How does an antibody grip a surface that offers exposed backbone, polar amides and oily side chains all together? That was the problem posed by this bacterial endonuclease, where a strand lined with hydrogen-bonding groups lay beside helices bearing aromatic and charged residues.

The target sequence: MVYWVYILFSVNAQKRYIGQTDDLDRRVREHNDPSHNTMKFTSKHPGPWVLVYSEQYETRSEAMRRERWFKSGRGRAWLDAQGIGRASPPGAD

The starting antibody Fv: VH: QVQLQESGPGLVKPSETLSLTCTVSGFSLSYDQVHWVRQAPGKGLEWLGVIYAMSLATYNTPFTSRLTISVDTSKNQFSLKLSSVTAADTAVYYCARLGSPGLLHWGQGTLVTVSS VL: EIVLTQSPDFQSVTPKEKVTITCRASQSVDEQLHWYQQKPDQSPKLLIKHLSKLQSGIPSRFSGSGSGTDFTLTINSLEAEDAATYYCQQSASAPWTFGQGTKLEIK

Backbone model:
Amino acid sequence: MVYWVYILFSVNAQKRYIGQTDDLDRRVREHNDPSHNTMKFTSKHPGPWVLVYSEQYETRSEAMRRERWFKSGRGRAWLDAQGIGRASPPGAD
Amino acid sequence: QVQLQESGPGLVKPSETLSLTCTVSGFSLSYDQVHWVRQAPGKGLEWLGVIYAMSLATYNTPFTSRLTISVDTSKNQFSLKLSSVTAADTAVYYCARLGSPGLLHWGQGTLVTVSS
Amino acid sequence: EIVLTQSPDFQSVTPKEKVTITCRASQSVDEQLHWYQQKPDQSPKLLIKHLSKLQSGIPSRFSGSGSGTDFTLTINSLEAEDAATYYCQQSASAPWTFGQGTKLEIK
């Protein structure tokens, strides 16, 4: 069984979303489906939500631990240090 | 299950563009990260860059003007193009898939020699 | 960029001995430090991930330790098939970097 930790980014919202799932295809579609209004964060901000990073784990508990880490200050700093899900200016306008 | 295999020309002339493909199986190109790493003969490993899910690429600083990494999901292929090559670009080129974490699955590598 | 410096560059070792390889980072990499083994004419093989977590299928004689900027790969009771070059690698920030490598040869 494969468990995913994943990062979505919306250019329009300039926001990152961190999630965990066992079916990444379905979950990404749900984040982008206007009729799926029960999605907490991504329904409150403009899409589209583009998958920009993911990791696979063999157990759900590993994936949940990693998801929590990504949501922490250390994990967010790590994502920034990779340039993942962040609108960094490529240079001066 | 998870397999990566690099392919491309063994010989490239100076100033031309080096083009490689990494053909993959056993994972989804839409969600996975593939890194490119090279190794000059007798030397250490050098990270070239990564393409994240759905086309976000980051390159090692010396290569930002010459390197392009891309994906073709219809062909299960990742590609590397390195322009304006010199003898210093002679190396074994690897594609590698990120695990959780670390570069877990590697291709067997392909030697590219830059020579007249 | 984060520079990783390994020590030693080369070591001739006897089977059954304990071998220690060090990796020093130019700035903190937290737990984002991994170790690879590469045998001649082969691709690198992931041994240790996230500082000390043994990759599935790797013999338990391999272990990793350290913190912040100073890291160690240990091989307890070296075996002949452990003759290889070993690399540390950081994923703390882009660009990702490797140490220069440590070559182990069997006496």

All the structures and binding outcomes here were predictions, with no experimental measurement behind them. Numbering is sequential along each chain; antibody residues are marked VH or VL, and unmarked residues belong to the target.

## Round 1: VH 99

We began with G to T at position 99 of VH, in CDR-H3, which was predicted to boost binding. Glycine had made no lasting contact, whereas threonine rested against Q56 and shared a backbone-to-backbone hydrogen bond with it. A small branched side chain plausibly seated the loop along the strand. This became the working design.

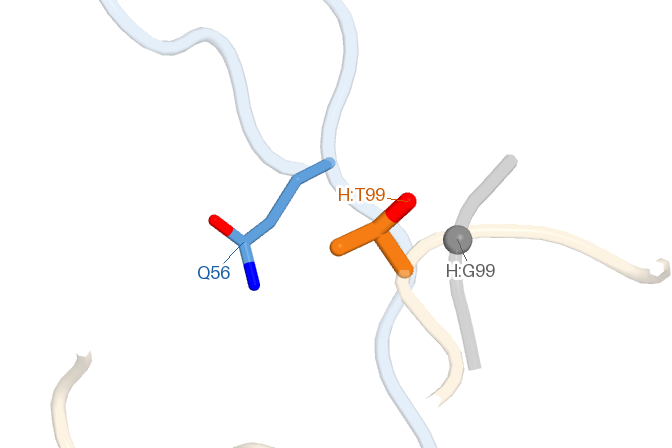
G to T at VH position 99 beside Q56, with the old side chain gray, the new one orange and the target blue. Here and below, any dashes link polar atoms that lie close in one sampled model; only those that persist from model to model count as bonds in the text.

## Round 2: VH 97

In the same loop, R to Y at position 97 of VH came out behind in the prediction and was dropped. Both side chains only grazed Q56, but VH Q33 lost its packing against Y53 and its hydrogen bond to the S54 backbone. The cost may therefore have been indirect.

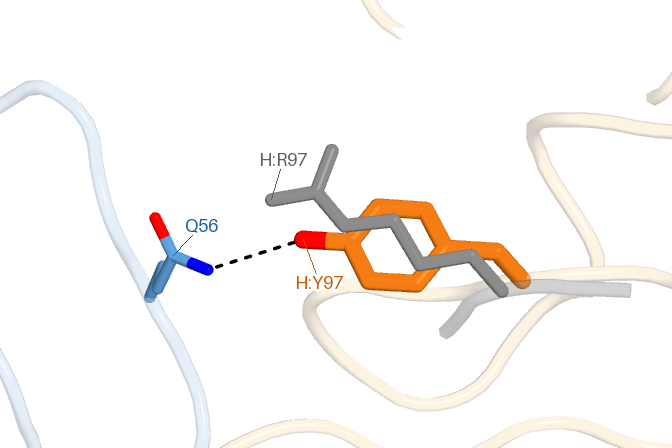
R to Y at VH position 97, near Q56.

## Round 3: VH 97 again

R to S at position 97 of VH was strongly disfavored by the calculation. Serine made no stable contact, VH Y31 left W4, and VH D32 lost a hydrogen bond to Q56. Arginine stayed, its long charged side chain perhaps supporting neighboring CDR-H1.

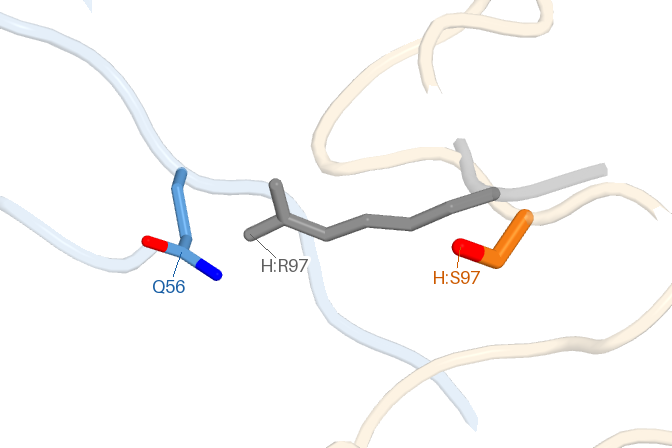
R to S at VH position 97, near Q56.

## Round 4: VH 55

With S to T at position 55 of VH, in CDR-H2, predicted affinity increased, and the swap was kept. Serine had brushed L51 and V52, and threonine brushed only L51, so the contacts did not explain the gain.

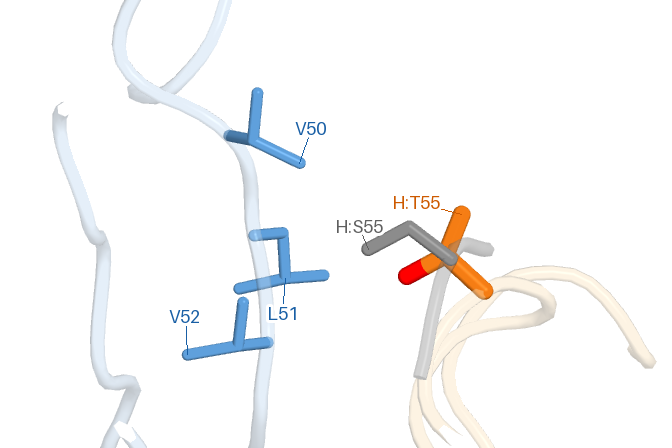
S to T at VH position 55, with V50, L51 and V52.

## Round 5: VL 32

Q to Y at position 32 of VL, in CDR-L1, was predicted to diminish binding sharply. Glutamine had lain against the helix residue W78. The tyrosine could not be placed reliably, leaving the structural cause uncertain, and glutamine remained.

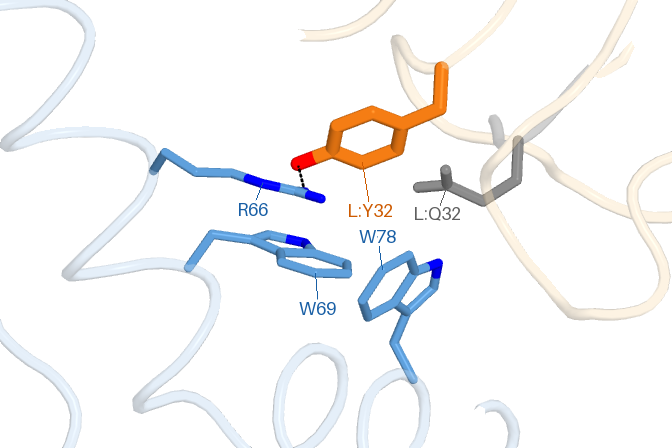
Q to Y at VL position 32, with R66, W69 and W78.

## Round 6: VH 58 and 99, VL 32

This round combined T to N at position 58 and T to Q at position 99 of VH with Q to Y at position 32 of VL. The set came out far behind in the prediction and was discarded.

There were new contacts: VH N58 hydrogen-bonded to the Q82 backbone, and VL Y32 bonded to R66 while touching W69 and W78. But VH Q99 and VH D32 let go of Q56, VH S100 left Y57, and VH P101 left W78. The gains apparently could not repay that looser grip.

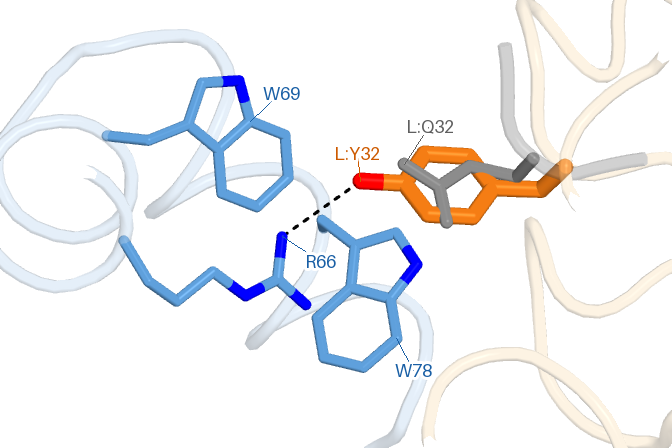
Q to Y at VL position 32, with R66, W69 and W78.

## Round 7: VH 99

After T to S at position 99 of VH, the antibody was predicted to bind much more weakly. Serine lacks only a methyl group, yet it merely skimmed E55 and Q56, without threonine's packing or backbone bond. VH P101 also slipped off W78. A hydroxyl alone seemed insufficient, and threonine stayed.

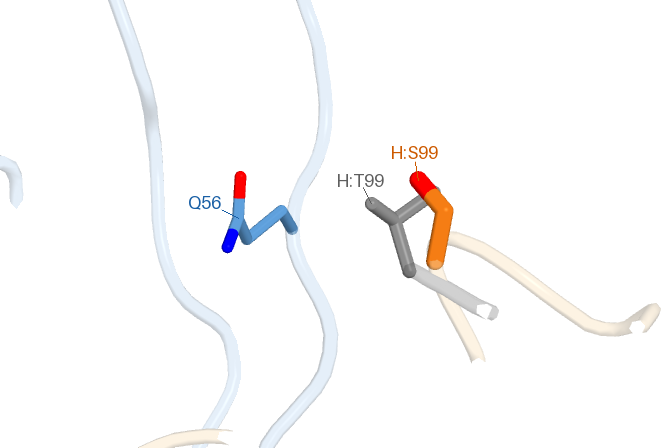
T to S at VH position 99, beside Q56.

## Round 8: VH 32

The calculation strongly disfavored D to S at position 32 of VH, in CDR-H1. Aspartate's hydrogen bond to Q56 vanished, as did the packing of VH T99 on that residue. Serine was probably too short to reach, and aspartate was retained.

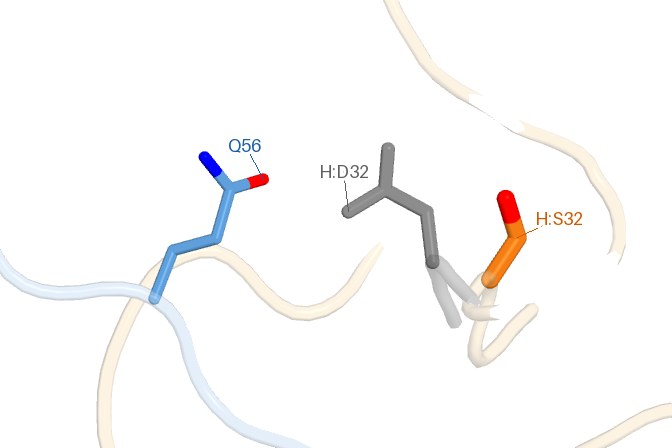
D to S at VH position 32, near Q56.

## Round 9: VH 31, 57 and 100

Three VH swaps came together: Y to T at position 31, A to T at position 57, and S to Q at position 100. They came out ahead in the prediction and entered the working design.

VH T31 gave up tyrosine's contacts with D25 but kept the hydrophobic patch of W4, L24 and L51, along with a backbone bond to S54. VH position 57 made no lasting contact either way. VH Q100 stayed against Y57 and traded packing on E55 for a hydrogen bond to the Q56 backbone. No single swap could be credited.

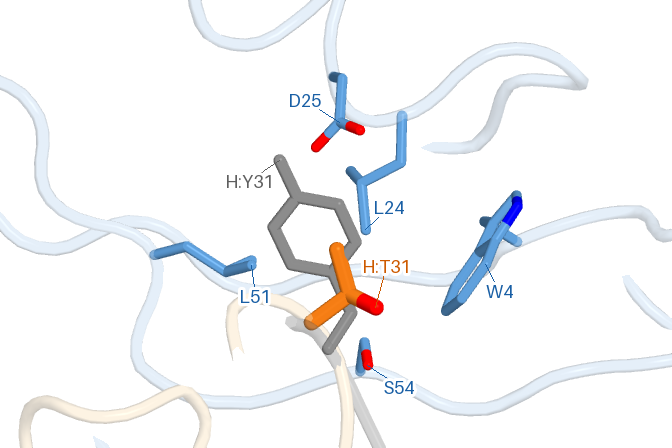
Y to T at VH position 31, with W4, L24, D25, L51 and S54.

## Round 10: VH 31, 55 and 100

Next in VH came T to S at position 31, T to S at position 55, and Q to G at position 100. Predicted affinity decreased steeply, and none was kept.

VH S31 held W4 and S54 but lost L24 and L51. VH T55 had by now settled against V50 and bonded to the L51 backbone, and serine did neither. VH G100 only skimmed the strand. Together, the smaller side chains probably left the interface underfilled.

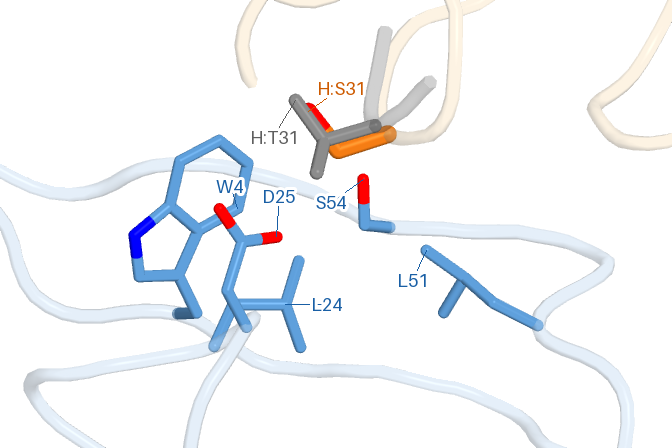
T to S at VH position 31, with W4, L24, D25, L51 and S54.

## Round 11: VL 91 and 93

In CDR-L3, S to Y at position 91 and S to H at position 93 of VL were together predicted to diminish binding. VL H93 gained packing against A81, but the VL Y91 backbone held only W78, losing its bond to Q82. VH Y52 and VH L56 also left I84, which may have added to the cost. Both serines stayed.

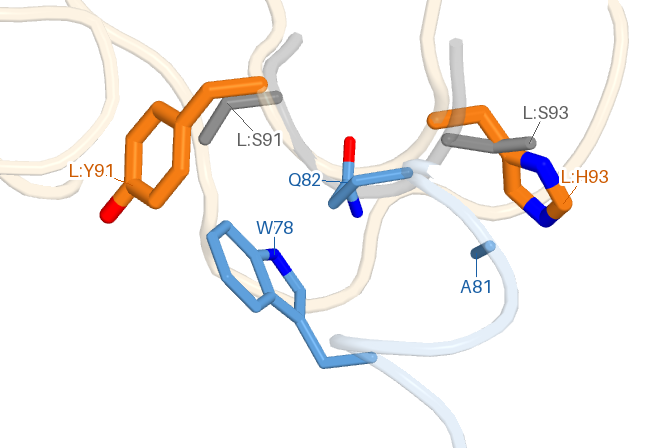
S to Y at VL position 91 and S to H at VL position 93, with W78, A81 and Q82.

## Round 12: VH 100

Q to R at position 100 of VH was disfavored by the calculation and set aside. Arginine preserved the bond to the Q56 backbone and the contact with Y57, and added packing against E55. The contacts gave no clear reason for the setback.

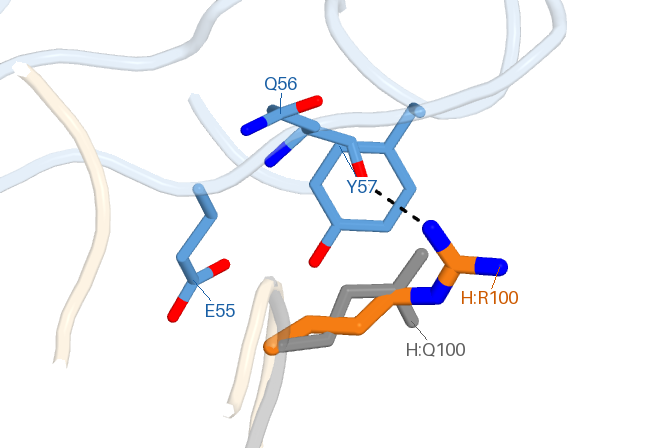
Q to R at VH position 100, with E55, Q56 and Y57.

## Round 13: VH 98 and 99, VL 93

L to I at position 98 and T to F at position 99 of VH accompanied S to Y at position 93 of VL. This variant was predicted to bind far more weakly and was dropped.

VH I98 grazed Y53, and VL Y93 leaned on A81. VH F99 spread across Q56, Y57 and E58, but both it and VH Q100 lost their bonds to the Q56 backbone. Broader packing seemed a poor substitute for those bonds.

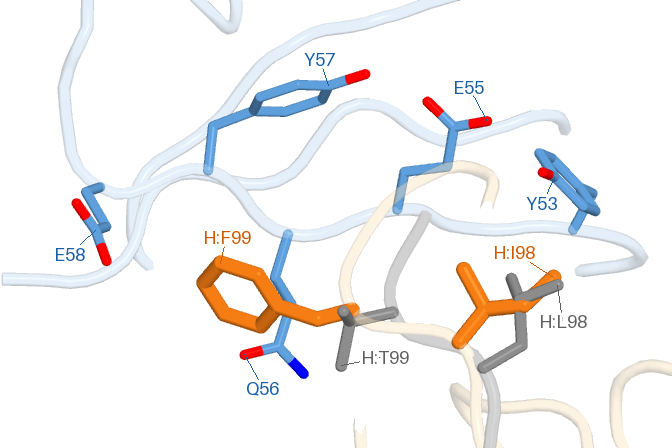
T to F at VH position 99 and L to I at VH position 98, with Y53 and E55 through E58.

## Round 14: VH 55 and 99

T to S at position 55 and T to G at position 99 restored two starting VH residues, and the pair came out far behind in the prediction. VH S55 lost V50 and L51. VH G99 kept the backbone bond to Q56 without the packing, while VH D32 lost its bond there. This fitted the earlier evidence for both threonines, which stayed.

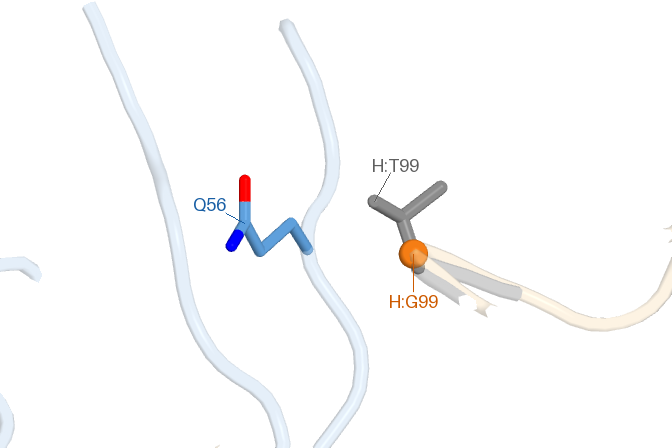
T to G at VH position 99, beside Q56.

## Round 15: VH 31, 52 and 101

With T to Y at position 31, Y to W at position 52, and P to F at position 101, all in VH, predicted affinity decreased. VH Y31 regained D25 but lost W4, and VH W52 added contact with Q82. VH F101 abandoned proline's contacts with E55 and W78, while VH D32 and VH T99 released Q56. The combined bulk may have displaced the loops, and the working design stood.

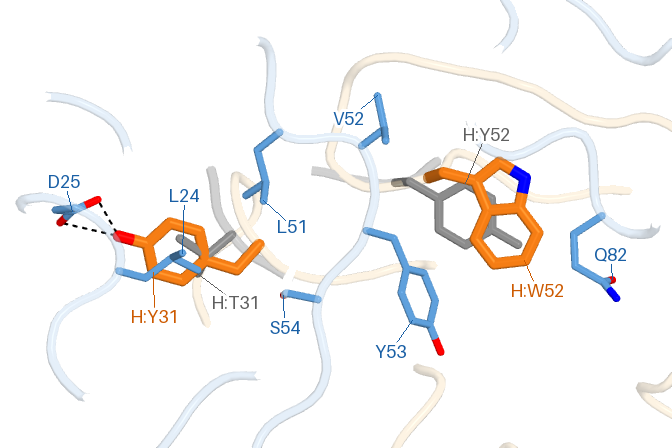
T to Y at VH position 31 and Y to W at VH position 52, with target residues including D25, L51, Y53 and Q82.

## Round 16: VH 32

D to N at position 32 of VH left predicted binding essentially unchanged. Asparagine preserved the hydrogen bond to Q56 that serine had lost, suggesting that reach and bonding mattered more than charge. The working design kept aspartate.

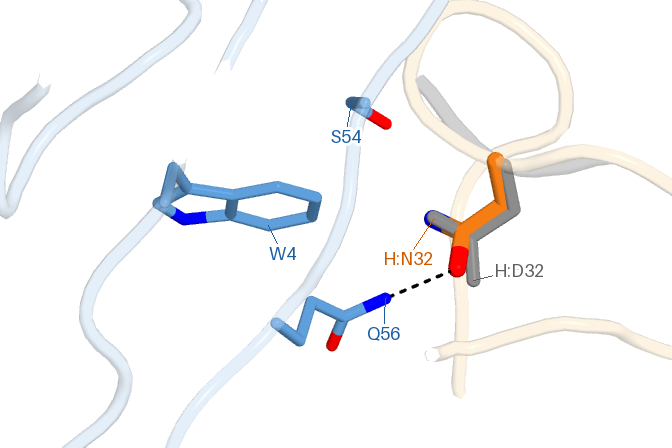
D to N at VH position 32, with W4, S54 and Q56.

## Round 17: VH 33 and 98

Q to N at position 33 and L to Q at position 98, both in VH, were favored by the calculation and carried forward. The shorter VH N33 kept the bond to the S54 backbone and added packing against Y53. Where leucine had made no lasting contact, VH Q98 hydrogen-bonded to Y53. Engaging that tyrosine apparently outweighed the lost packing of VL A94 on Q82, though neither swap was tested alone.

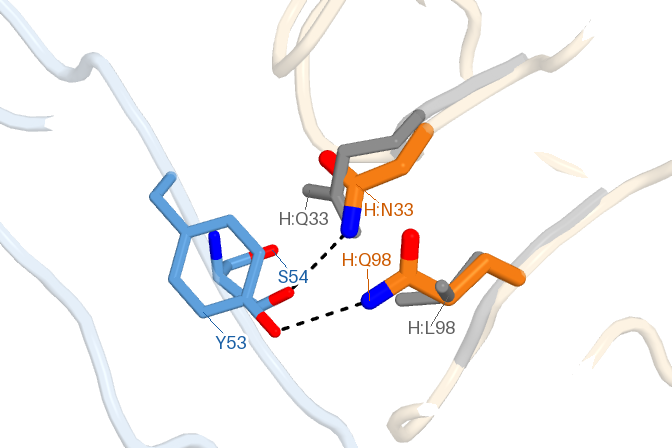
Q to N at VH position 33 and L to Q at VH position 98, with Y53 and S54.

## What this target wanted

The best design overall carried the swaps from rounds 1, 4, 9 and 17, all in VH, and was predicted to bind far more tightly than the start.

Its sequence: VH: QVQLQESGPGLVKPSETLSLTCTVSGFSLSTDNVHWVRQAPGKGLEWLGVIYAMTLTTYNTPFTSRLTISVDTSKNQFSLKLSSVTAADTAVYYCARQTQPGLLHWGQGTLVTVSS VL: EIVLTQSPDFQSVTPKEKVTITCRASQSVDEQLHWYQQKPDQSPKLLIKHLSKLQSGIPSRFSGSGSGTDFTLTINSLEAEDAATYYCQQSASAPWTFGQGTKLEIK

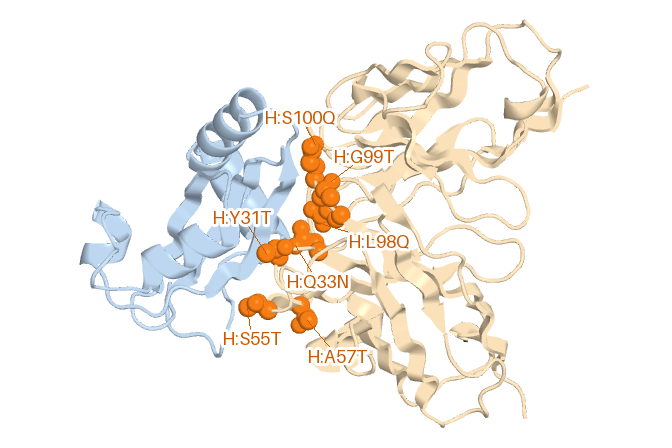
The final complex, with the target pale blue, the antibody pale orange and side chains differing from the start as orange spheres.

Above all, the predictions favored a polar grip along the strand, centered on Q56. That meant aspartate or asparagine at VH 32, arginine at VH 97, threonine at VH 99 and glutamine at VH 100, with amides at VH 33 and 98 engaging Y53 and S54. Compact, branched threonines suited VH 31 and 55 near L51, while VH Y52, VH A53 and VH L56 covered nonpolar surface on the strand and at I84.

On the helical side, the favored designs kept VH P101 and VL Q32 against W78, the salt bridge from VL D30 to R74, and the CDR-L3 hydrogen bonds to W78, A81 and Q82.

The predictions disfavored trimming interface residues to serine or glycine, and every variant that introduced an aromatic side chain fell behind. They favored preserving the hydrogen bonds around Q56 over adding contacts at their expense.